# Tuning an antibody Fv against Halanaerobium endonuclease III

The target is endonuclease III from Halanaerobium: MKVYPNGGVYILKIKLEKAKSIEIGALGQNDFAAGYYFYAGTAQRNLEARIKRHYSSEKKLHWHIDYLLTQAELESDFVFELPSEGECFLAQTLKDNGGSMPIAGFGASDCSCSSHLIYFSLSRGKTVVEELLNNKDLAAEFDSF

The starting Fv, numbered sequentially along each chain: VH: EVQLVESGGGLVQPKGSLKLSCAASGFTFSDYSMNWVRQAPGKGLEWVARIRSKQLFYVTYYADSVKDRFTISRDDSQSMLYLQMNNLKTEDTAMYYCVRDSFDYWGQGTSVTVSS VL: DIQMTQSPASLSASVGETVTITCRASGNVYRPKAWFQQKQGKSPQLLVYNLYFLDDGVPSRFSGSGSGTQYSLKINSLQPEDFGSYYCQHKYENIITFGGGTKLEIK

Computed backbone of the complex, before any changes:
């Protein structure tokens, strides 16, 4: 059974097997390539409930991520004991390490980041987070749980 | 090659103030969160304060024992870490260490004695 | 409000023996775990980070282990240079906590 801290920042690892066009709430219809999508989010309290909601198939669609998760597989999650500011830090770190941000404004309404959804190919996305956590200096800044 | 050198310790009376400094070299200072850890004579380690890196917007955290009396700060342009200590108490007497996250590099410490 | 209990508080052992030092957190949560050695008159030094990994230059006779709320540092085949104080550390909700320490004496 996975144990969660009461609050922090998380990365959802999402797999899309086939390219799809998906309606993302107010962002409208967007084309998604097959690959891995990493979503950076935060819950500074009740984090476990937030993560469980993302895994649930029976929820009211509210956030951009909710629309994507109706069409793609939430494969796993990574949790970090970071303040809310860590959300953008993790998103940018993934971008700086080969990711792209295909949907401007995704999940980023309250920050200066361009997007909190980061894309990798199926091959690269399979291991990218684990590889970043092998870097002692980055792992220290992430405060991984 | 990583070096952390503390200074500013000394003898101070209760309710007095003191500012500690730590000069950092051998790494990109702005990329690292930094800590102060103290050790009273003959006692164990006590974490005091943490200031996050530039990419985490310099967010600060304090041990309850020093909250509202101590202020951690940094100057990335000079690669300096600071600890402003106000309203000092005898229980603040300790060796104060400058420590880089992930706690892999520690300075040699600067001694603070709070006594009448 | 996580409390750390480190045991034993002191330990006396002979060169060549194997010893184990234990830390227990008051809650059942997983956290980054580390161990530090401090020789008399010197700054602490990192031994183990992320529960299992030895820092650079740490001899392989040191090992970390544990699960849940309890974790341990094991020192195989004690050497004279291993005497000193040992501290566990963990982080919870951005608060860093050290154990009370173990003084290891070798004769």

All structures and outcomes here are computed predictions, with no lab measurement behind them.

## Candidate 1

The heavy-chain mutations are S to Y at position 33, R to N at position 50 and S to H at position 53. In the starting design, our first template, S33 and S53 hydrogen-bond to target E141, and R50 forms a salt bridge with target D143.

This variant shows sharply reduced predicted binding, with no reliable pose. Removing a positive charge and enlarging both serines probably disrupts recognition of these acidic residues, though the blame cannot be divided.

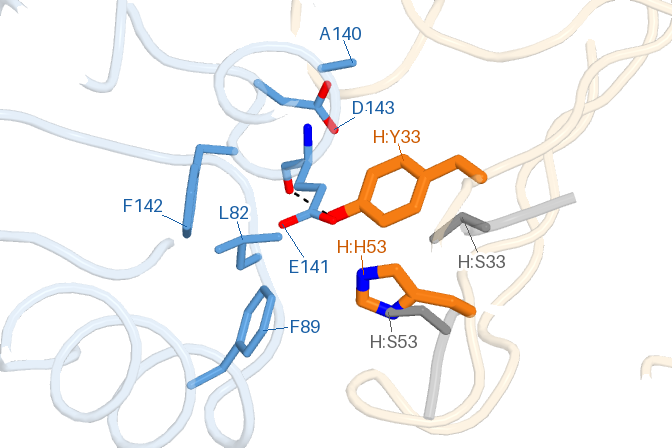
Heavy-chain S33Y and S53H near target F89, E141 and D143, with old side chains gray, new ones orange and target residues blue. Each close-up shows one of several predicted models, with close polar atoms joined by dashes; the discussion ignores those that don't recur across predictions.

## Candidate 2

Next is F to Y at heavy-chain position 57, in CDR-H2, where the phenyl ring rests against target E85.

Once the tyrosine is in, predicted binding is neither tighter nor weaker. Y57 also rests on E85, and its hydroxyl apparently finds nothing useful to do.

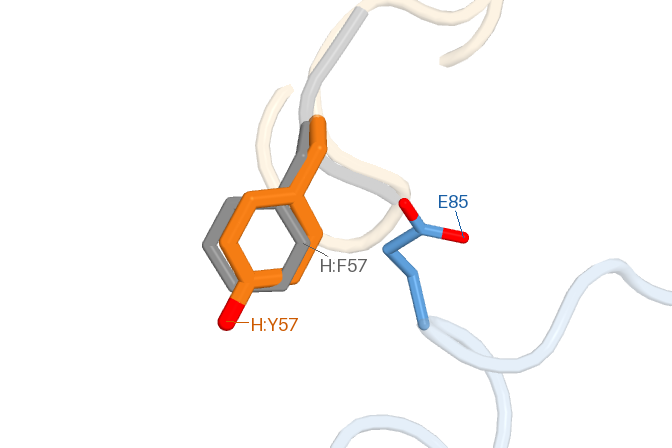
Heavy-chain F57Y beside target E85.

## Candidate 3

This pairs heavy-chain S to Q at position 53 with S to D at position 102. S53 hydrogen-bonds to target E141, while S102, in CDR-H3, grazes target K136 and A140.

In silico, this looks like a major downgrade, and no dependable pose emerges. Glutamine may not reproduce serine's short hydrogen bond, and aspartate brings negative charge near target D137. Either could be responsible.

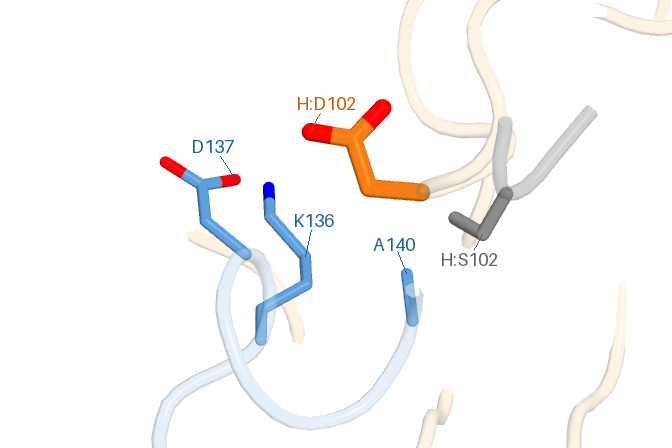
Heavy-chain S102D with target K136, D137 and A140.

## Candidate 4

Here we have heavy-chain S to D at position 53 and Q to A at position 55, plus light-chain Y to N at position 49. The old residues contact target E141, F89 and K136, respectively.

Predicted affinity worsens greatly, and the binder's placement becomes uncertain. D53 would face another carboxylate in E141, while the other mutations reduce the surface available for packing. All are plausible causes.

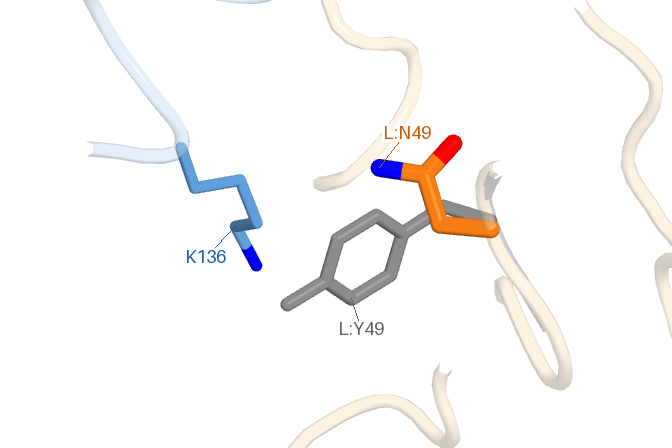
Light-chain Y49N near target K136, with the variant laid onto the earlier design's pose.

## Candidate 5

Consider Y to I at light-chain position 30, in CDR-L1, where tyrosine lies against the target's terminal F145.

Relative to the template, predicted affinity is neither raised nor lowered. I30 only brushes target M1 and F145, so the aromatic contact seems dispensable.

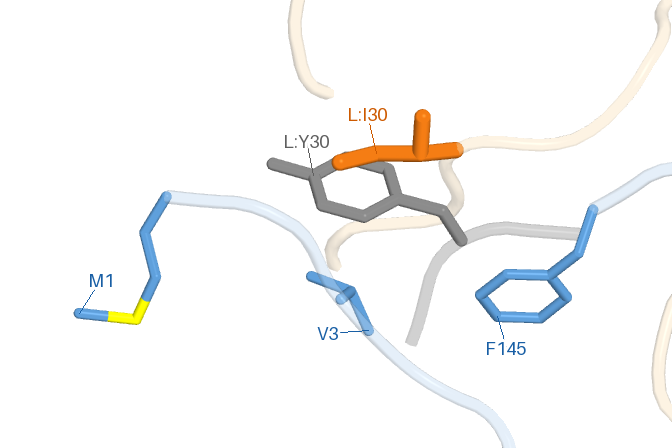
Light-chain Y30I with target M1, V3 and F145.

## Candidate 6

Now heavy-chain position 53 changes alone, S to R, replacing a hydroxyl that bonds to target E141.

The variant shows essentially unchanged predicted binding. R53 loses the hydrogen bond but packs against target F89 and E141, which may compensate. A long side chain can evidently fit here, so size at position 53 is not enough to explain the earlier failures.

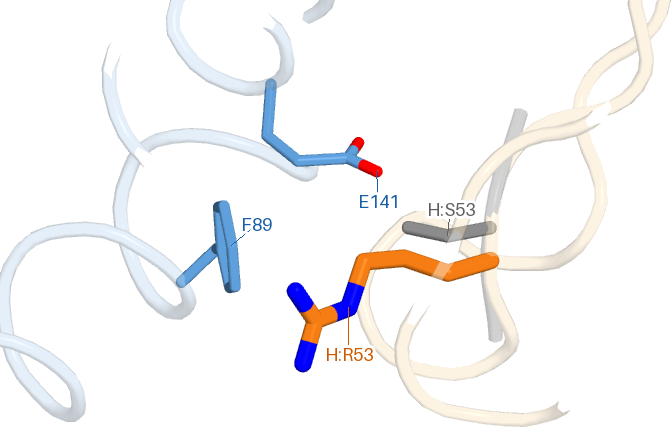
Heavy-chain S53R with target F89 and E141.

## Candidate 7

The light chain takes R to K at position 31 and E to N at position 93. R31 lightly touches target E81 and F145, and E93 hydrogen-bonds to E81 through its own backbone.

With both introduced, modelled binding stays about level. K31 settles against F145 and N93 keeps the backbone bond. One swap preserves charge and the other preserves the contact, which probably explains the quiet result.

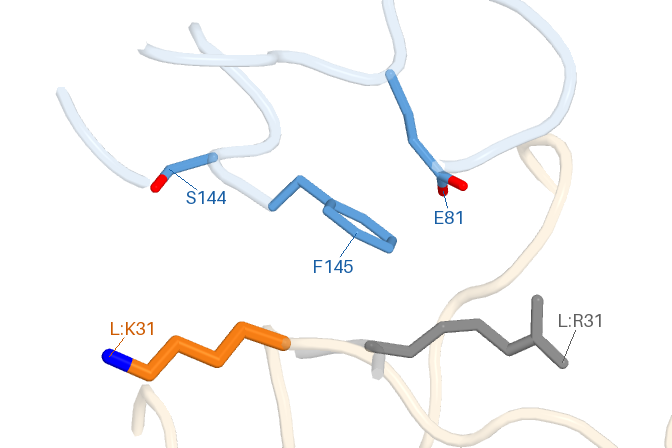
Light-chain R31K with target E81, S144 and F145.

## Candidate 8

These heavy-chain mutations are D to R at position 31 and L to F at position 56. D31 sits just within reach of target E141, and L56 nestles against target L82 and F89.

Checked computationally, the pair looks like a severe downgrade, leaving no trustworthy pose. Arginine near E141 sounds attractive, so my suspicion falls on a rigid phenyl ring crowding leucine's hydrophobic spot. Neither mutation is isolated, however.

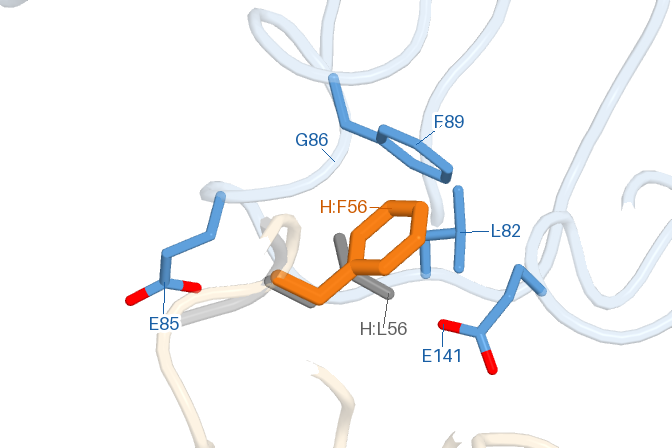
Heavy-chain L56F near target L82 and F89, with the variant laid onto the earlier design's pose.

## Candidate 9

This is S to D at heavy-chain position 102 by itself. The serine makes only glancing contact with target K136 and A140.

Predicted affinity falls steeply, again without a credible pose. This mutation would therefore suffice to sink candidate 3, leaving its glutamine unjudged. Although K136 is positive, target D137 and heavy-chain D101 and D104 are nearby, so another carboxylate probably overloads the area with negative charge.

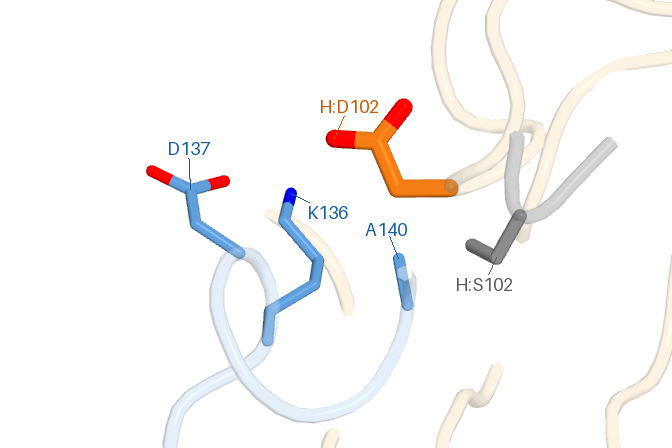
Heavy-chain S102D alone, with target K136, D137 and A140.

## Candidate 10

Take E to N at light-chain position 93 alone. This CDR-L3 residue reaches target E81 with its backbone.

Predicted affinity matches the template's. N93 makes the same hydrogen bond, as you might expect for a contact that does not use the side chain.

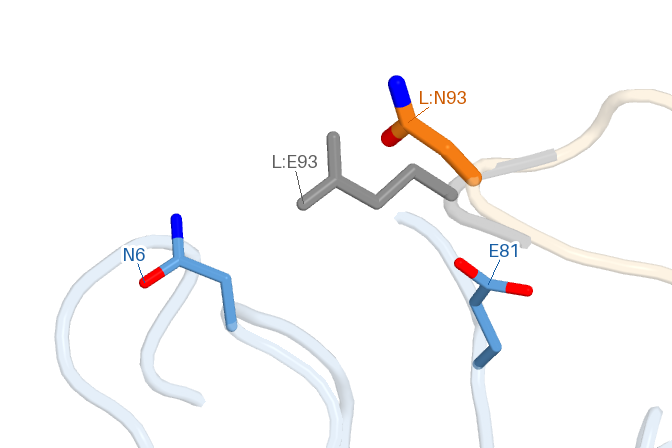
Light-chain E93N with target N6 and E81.

## Candidate 11

Back at light-chain position 30, Y to H replaces the ring touching target F145.

This variant shows no real change in predicted binding. H30 still packs against F145. With tyrosine, isoleucine and histidine performing alike, that contact seems to contribute little.

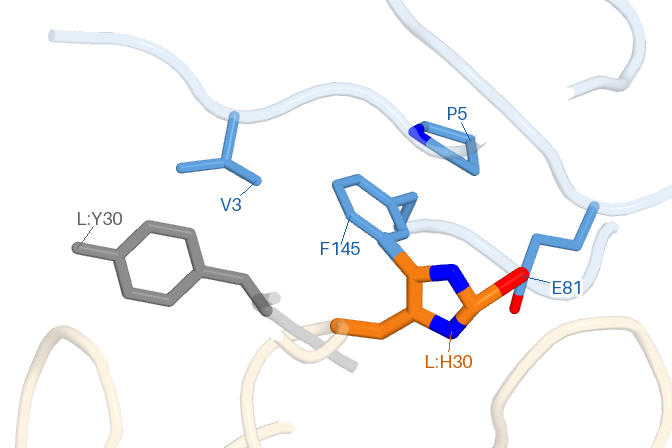
Light-chain Y30H with target V3, P5, E81 and F145.

## Candidate 12

The mutation is F to I at heavy-chain position 57, whose ring leans on target E85.

Once isoleucine is introduced, the Fv is predicted to bind more tightly, and it becomes the template. I57 still touches E85, so the contacts don't explain the gain. Perhaps a smaller side chain fits this helix more comfortably than either aromatic ring.

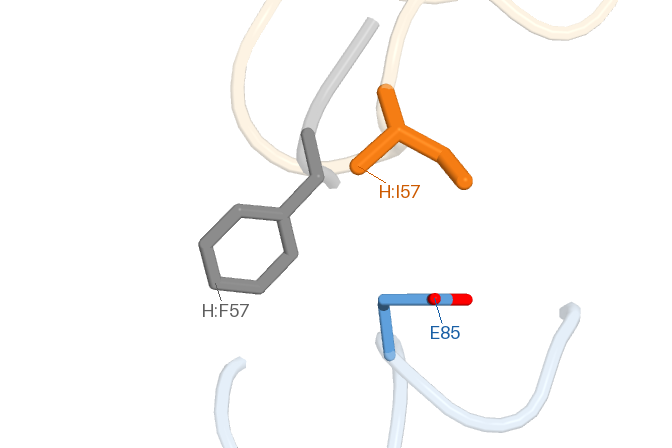
Heavy-chain F57I beside target E85.

## Candidate 13

This combines I to A at heavy-chain position 57 with F to N at light-chain position 53. I57 contacts target E85, and F53, in CDR-L2, contacts target N134.

In silico it looks like an upgrade, and both mutations carry forward. A57 still reaches E85, N53 has no persistent partner, and heavy-chain V59 now packs against target P83. Less bulk may let CDR-H2 settle closer, but the light-chain change could also contribute.

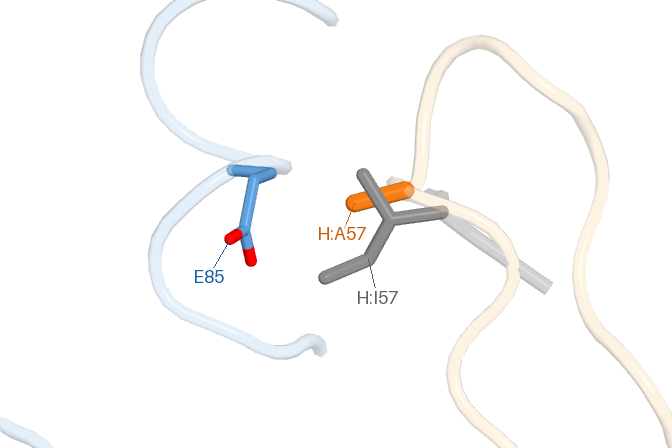
Heavy-chain I57A beside target E85.

## Candidate 14

Next comes Y to H at heavy-chain position 32, in CDR-H1. The tyrosine both packs against and hydrogen-bonds to target D137.

Predicted affinity holds steady, so the template keeps its tyrosine. H32 retains the packing but loses the bond. Heavy-chain R100 gains a salt bridge to D137, while heavy-chain D101 approaches the like-charged target D143. These changes may cancel out.

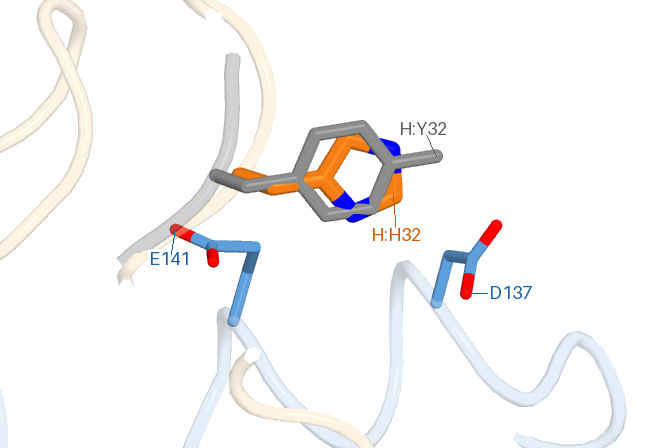
Heavy-chain Y32H with target D137 and E141.

## Candidate 15

Consider heavy-chain D to G at position 101 and S to P at position 102, with light-chain R to K at position 31. D101 touches target A140 and lies near the like-charged E141, and S102 rests on target K136. In this template, R31 packs against target E81, D143 and F145, forming a salt bridge to E81 and a hydrogen bond to the D143 backbone.

Predicted affinity rises, making this the new template. G101 only skims A140, P102 packs against K136 and A140, and K31 merely grazes target S144. Heavy-chain R52 gives up a salt bridge to E141 and gains a hydrogen bond to the E81 backbone, while light-chain N50 bonds to the backbone of target L133.

Relieved charge repulsion and proline's nonpolar packing are plausible reasons, though no mutation can be credited individually.

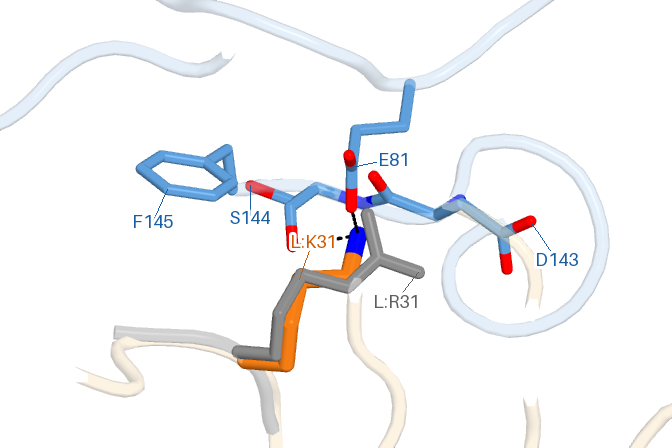
Light-chain R31K with target E81, D143, S144 and F145.

## Candidate 16

The mutations are heavy-chain Y to H at position 32 and Q to P at position 55, plus light-chain Y to S at position 30. The old residues pack against target D137, F89 and F145, respectively, and Y32 also hydrogen-bonds to D137.

The variant shows improved predicted binding and takes over as template. H32 and P55 keep their packing partners, while S30 hydrogen-bonds to target E81. Light-chain N28 now touches target V3, and light-chain K31 makes a backbone-to-backbone hydrogen bond with target S144.

Serine may let CDR-L1 approach more closely, and proline may steady CDR-H2. The histidine was neutral alone in an earlier template, which tentatively points to those other mutations.

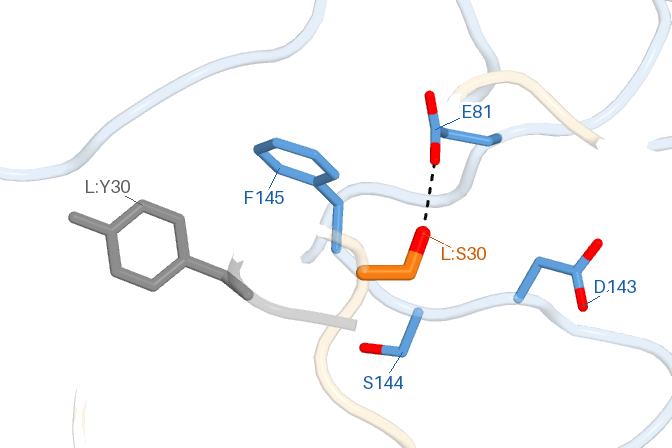
Light-chain Y30S with target E81, D143, S144 and F145, the old binder laid onto the new pose.

## Candidate 17

This joins heavy-chain R to Y at position 52 with light-chain E to Q at position 93 and N to G at position 94. R52 forms a salt bridge with target D143, packs against P83 and hydrogen-bonds to the E81 and E141 backbones. E93 bonds to E81 through its backbone, and N94 brushes E81 and D143.

Once these are introduced, predicted binding becomes far weaker, so the template stays. Y52 touches target L82 and hydrogen-bonds to D143, but loses the salt bridge and backbone bonds. Q93 keeps its bond, G94 grazes E81, and light-chain K91 gains packing against D143. Losing arginine's network is the likeliest cause, although it is not tested alone.

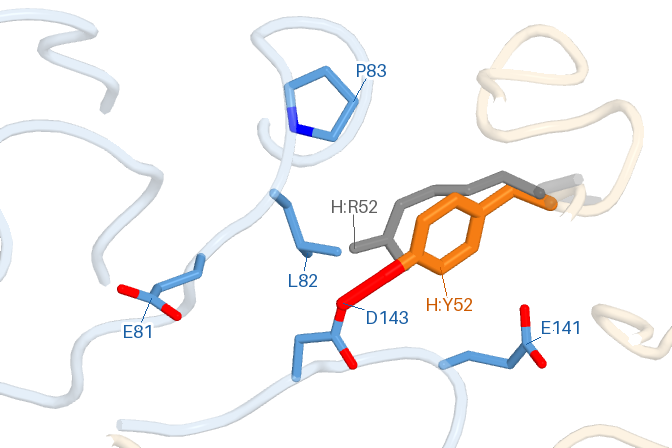
Heavy-chain R52Y with target E81, L82, P83, E141 and D143.

## What the predictions favor

The best design is candidate 16, with a confidently modelled interface and far better predicted binding than the start: VH: EVQLVESGGGLVQPKGSLKLSCAASGFTFSDHSMNWVRQAPGKGLEWVARIRSKPLAYVTYYADSVKDRFTISRDDSQSMLYLQMNNLKTEDTAMYYCVRGPFDYWGQGTSVTVSS VL: DIQMTQSPASLSASVGETVTITCRASGNVSKPKAWFQQKQGKSPQLLVYNLYNLDDGVPSRFSGSGSGTQYSLKINSLQPEDFGSYYCQHKYENIITFGGGTKLEIK

It carries heavy-chain Y32H, Q55P, F57A, D101G and S102P, and light-chain Y30S, R31K and F53N.

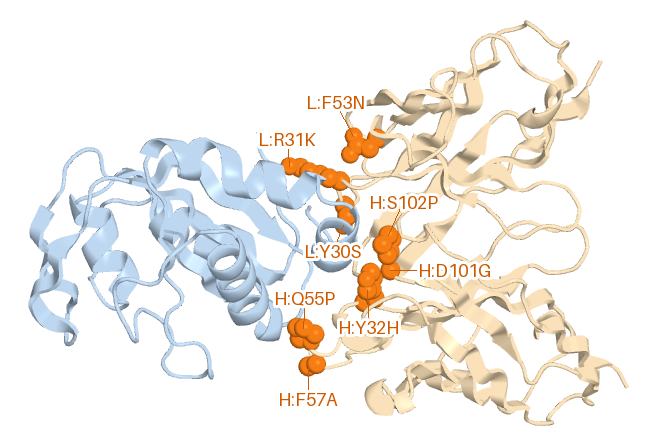
The final complex, with the target pale blue, the binder pale orange and side chains that differ from the start shown as orange spheres.

The predictions favor meeting the target's acidic end with positive charges and hydrogen-bond donors. Heavy-chain R50 and R52 and light-chain K91 pair with D143, while heavy-chain S33 and S53 bond to E141, though arginine is tolerated at 53. Target K136 takes the opposite charge, from heavy-chain D104 and light-chain D55, with light-chain Y49 packed alongside.

Around target L82, E85 and F89, the favored heavy-chain residues are compact and nonpolar: proline at 55, leucine at 56, and alanine or isoleucine at 57. The best design also has uncharged glycine and proline at heavy-chain 101 and 102, and a small polar residue at light-chain 30 facing target E81. Light-chain 93 works through its backbone and accepts asparagine.

The clearest thing to avoid is aspartate at heavy-chain 102. Replacing heavy-chain R50 or R52, enlarging S33 or L56, placing an acid at heavy-chain 53 and shrinking light-chain Y49 also look risky, but that evidence comes only from combined mutations.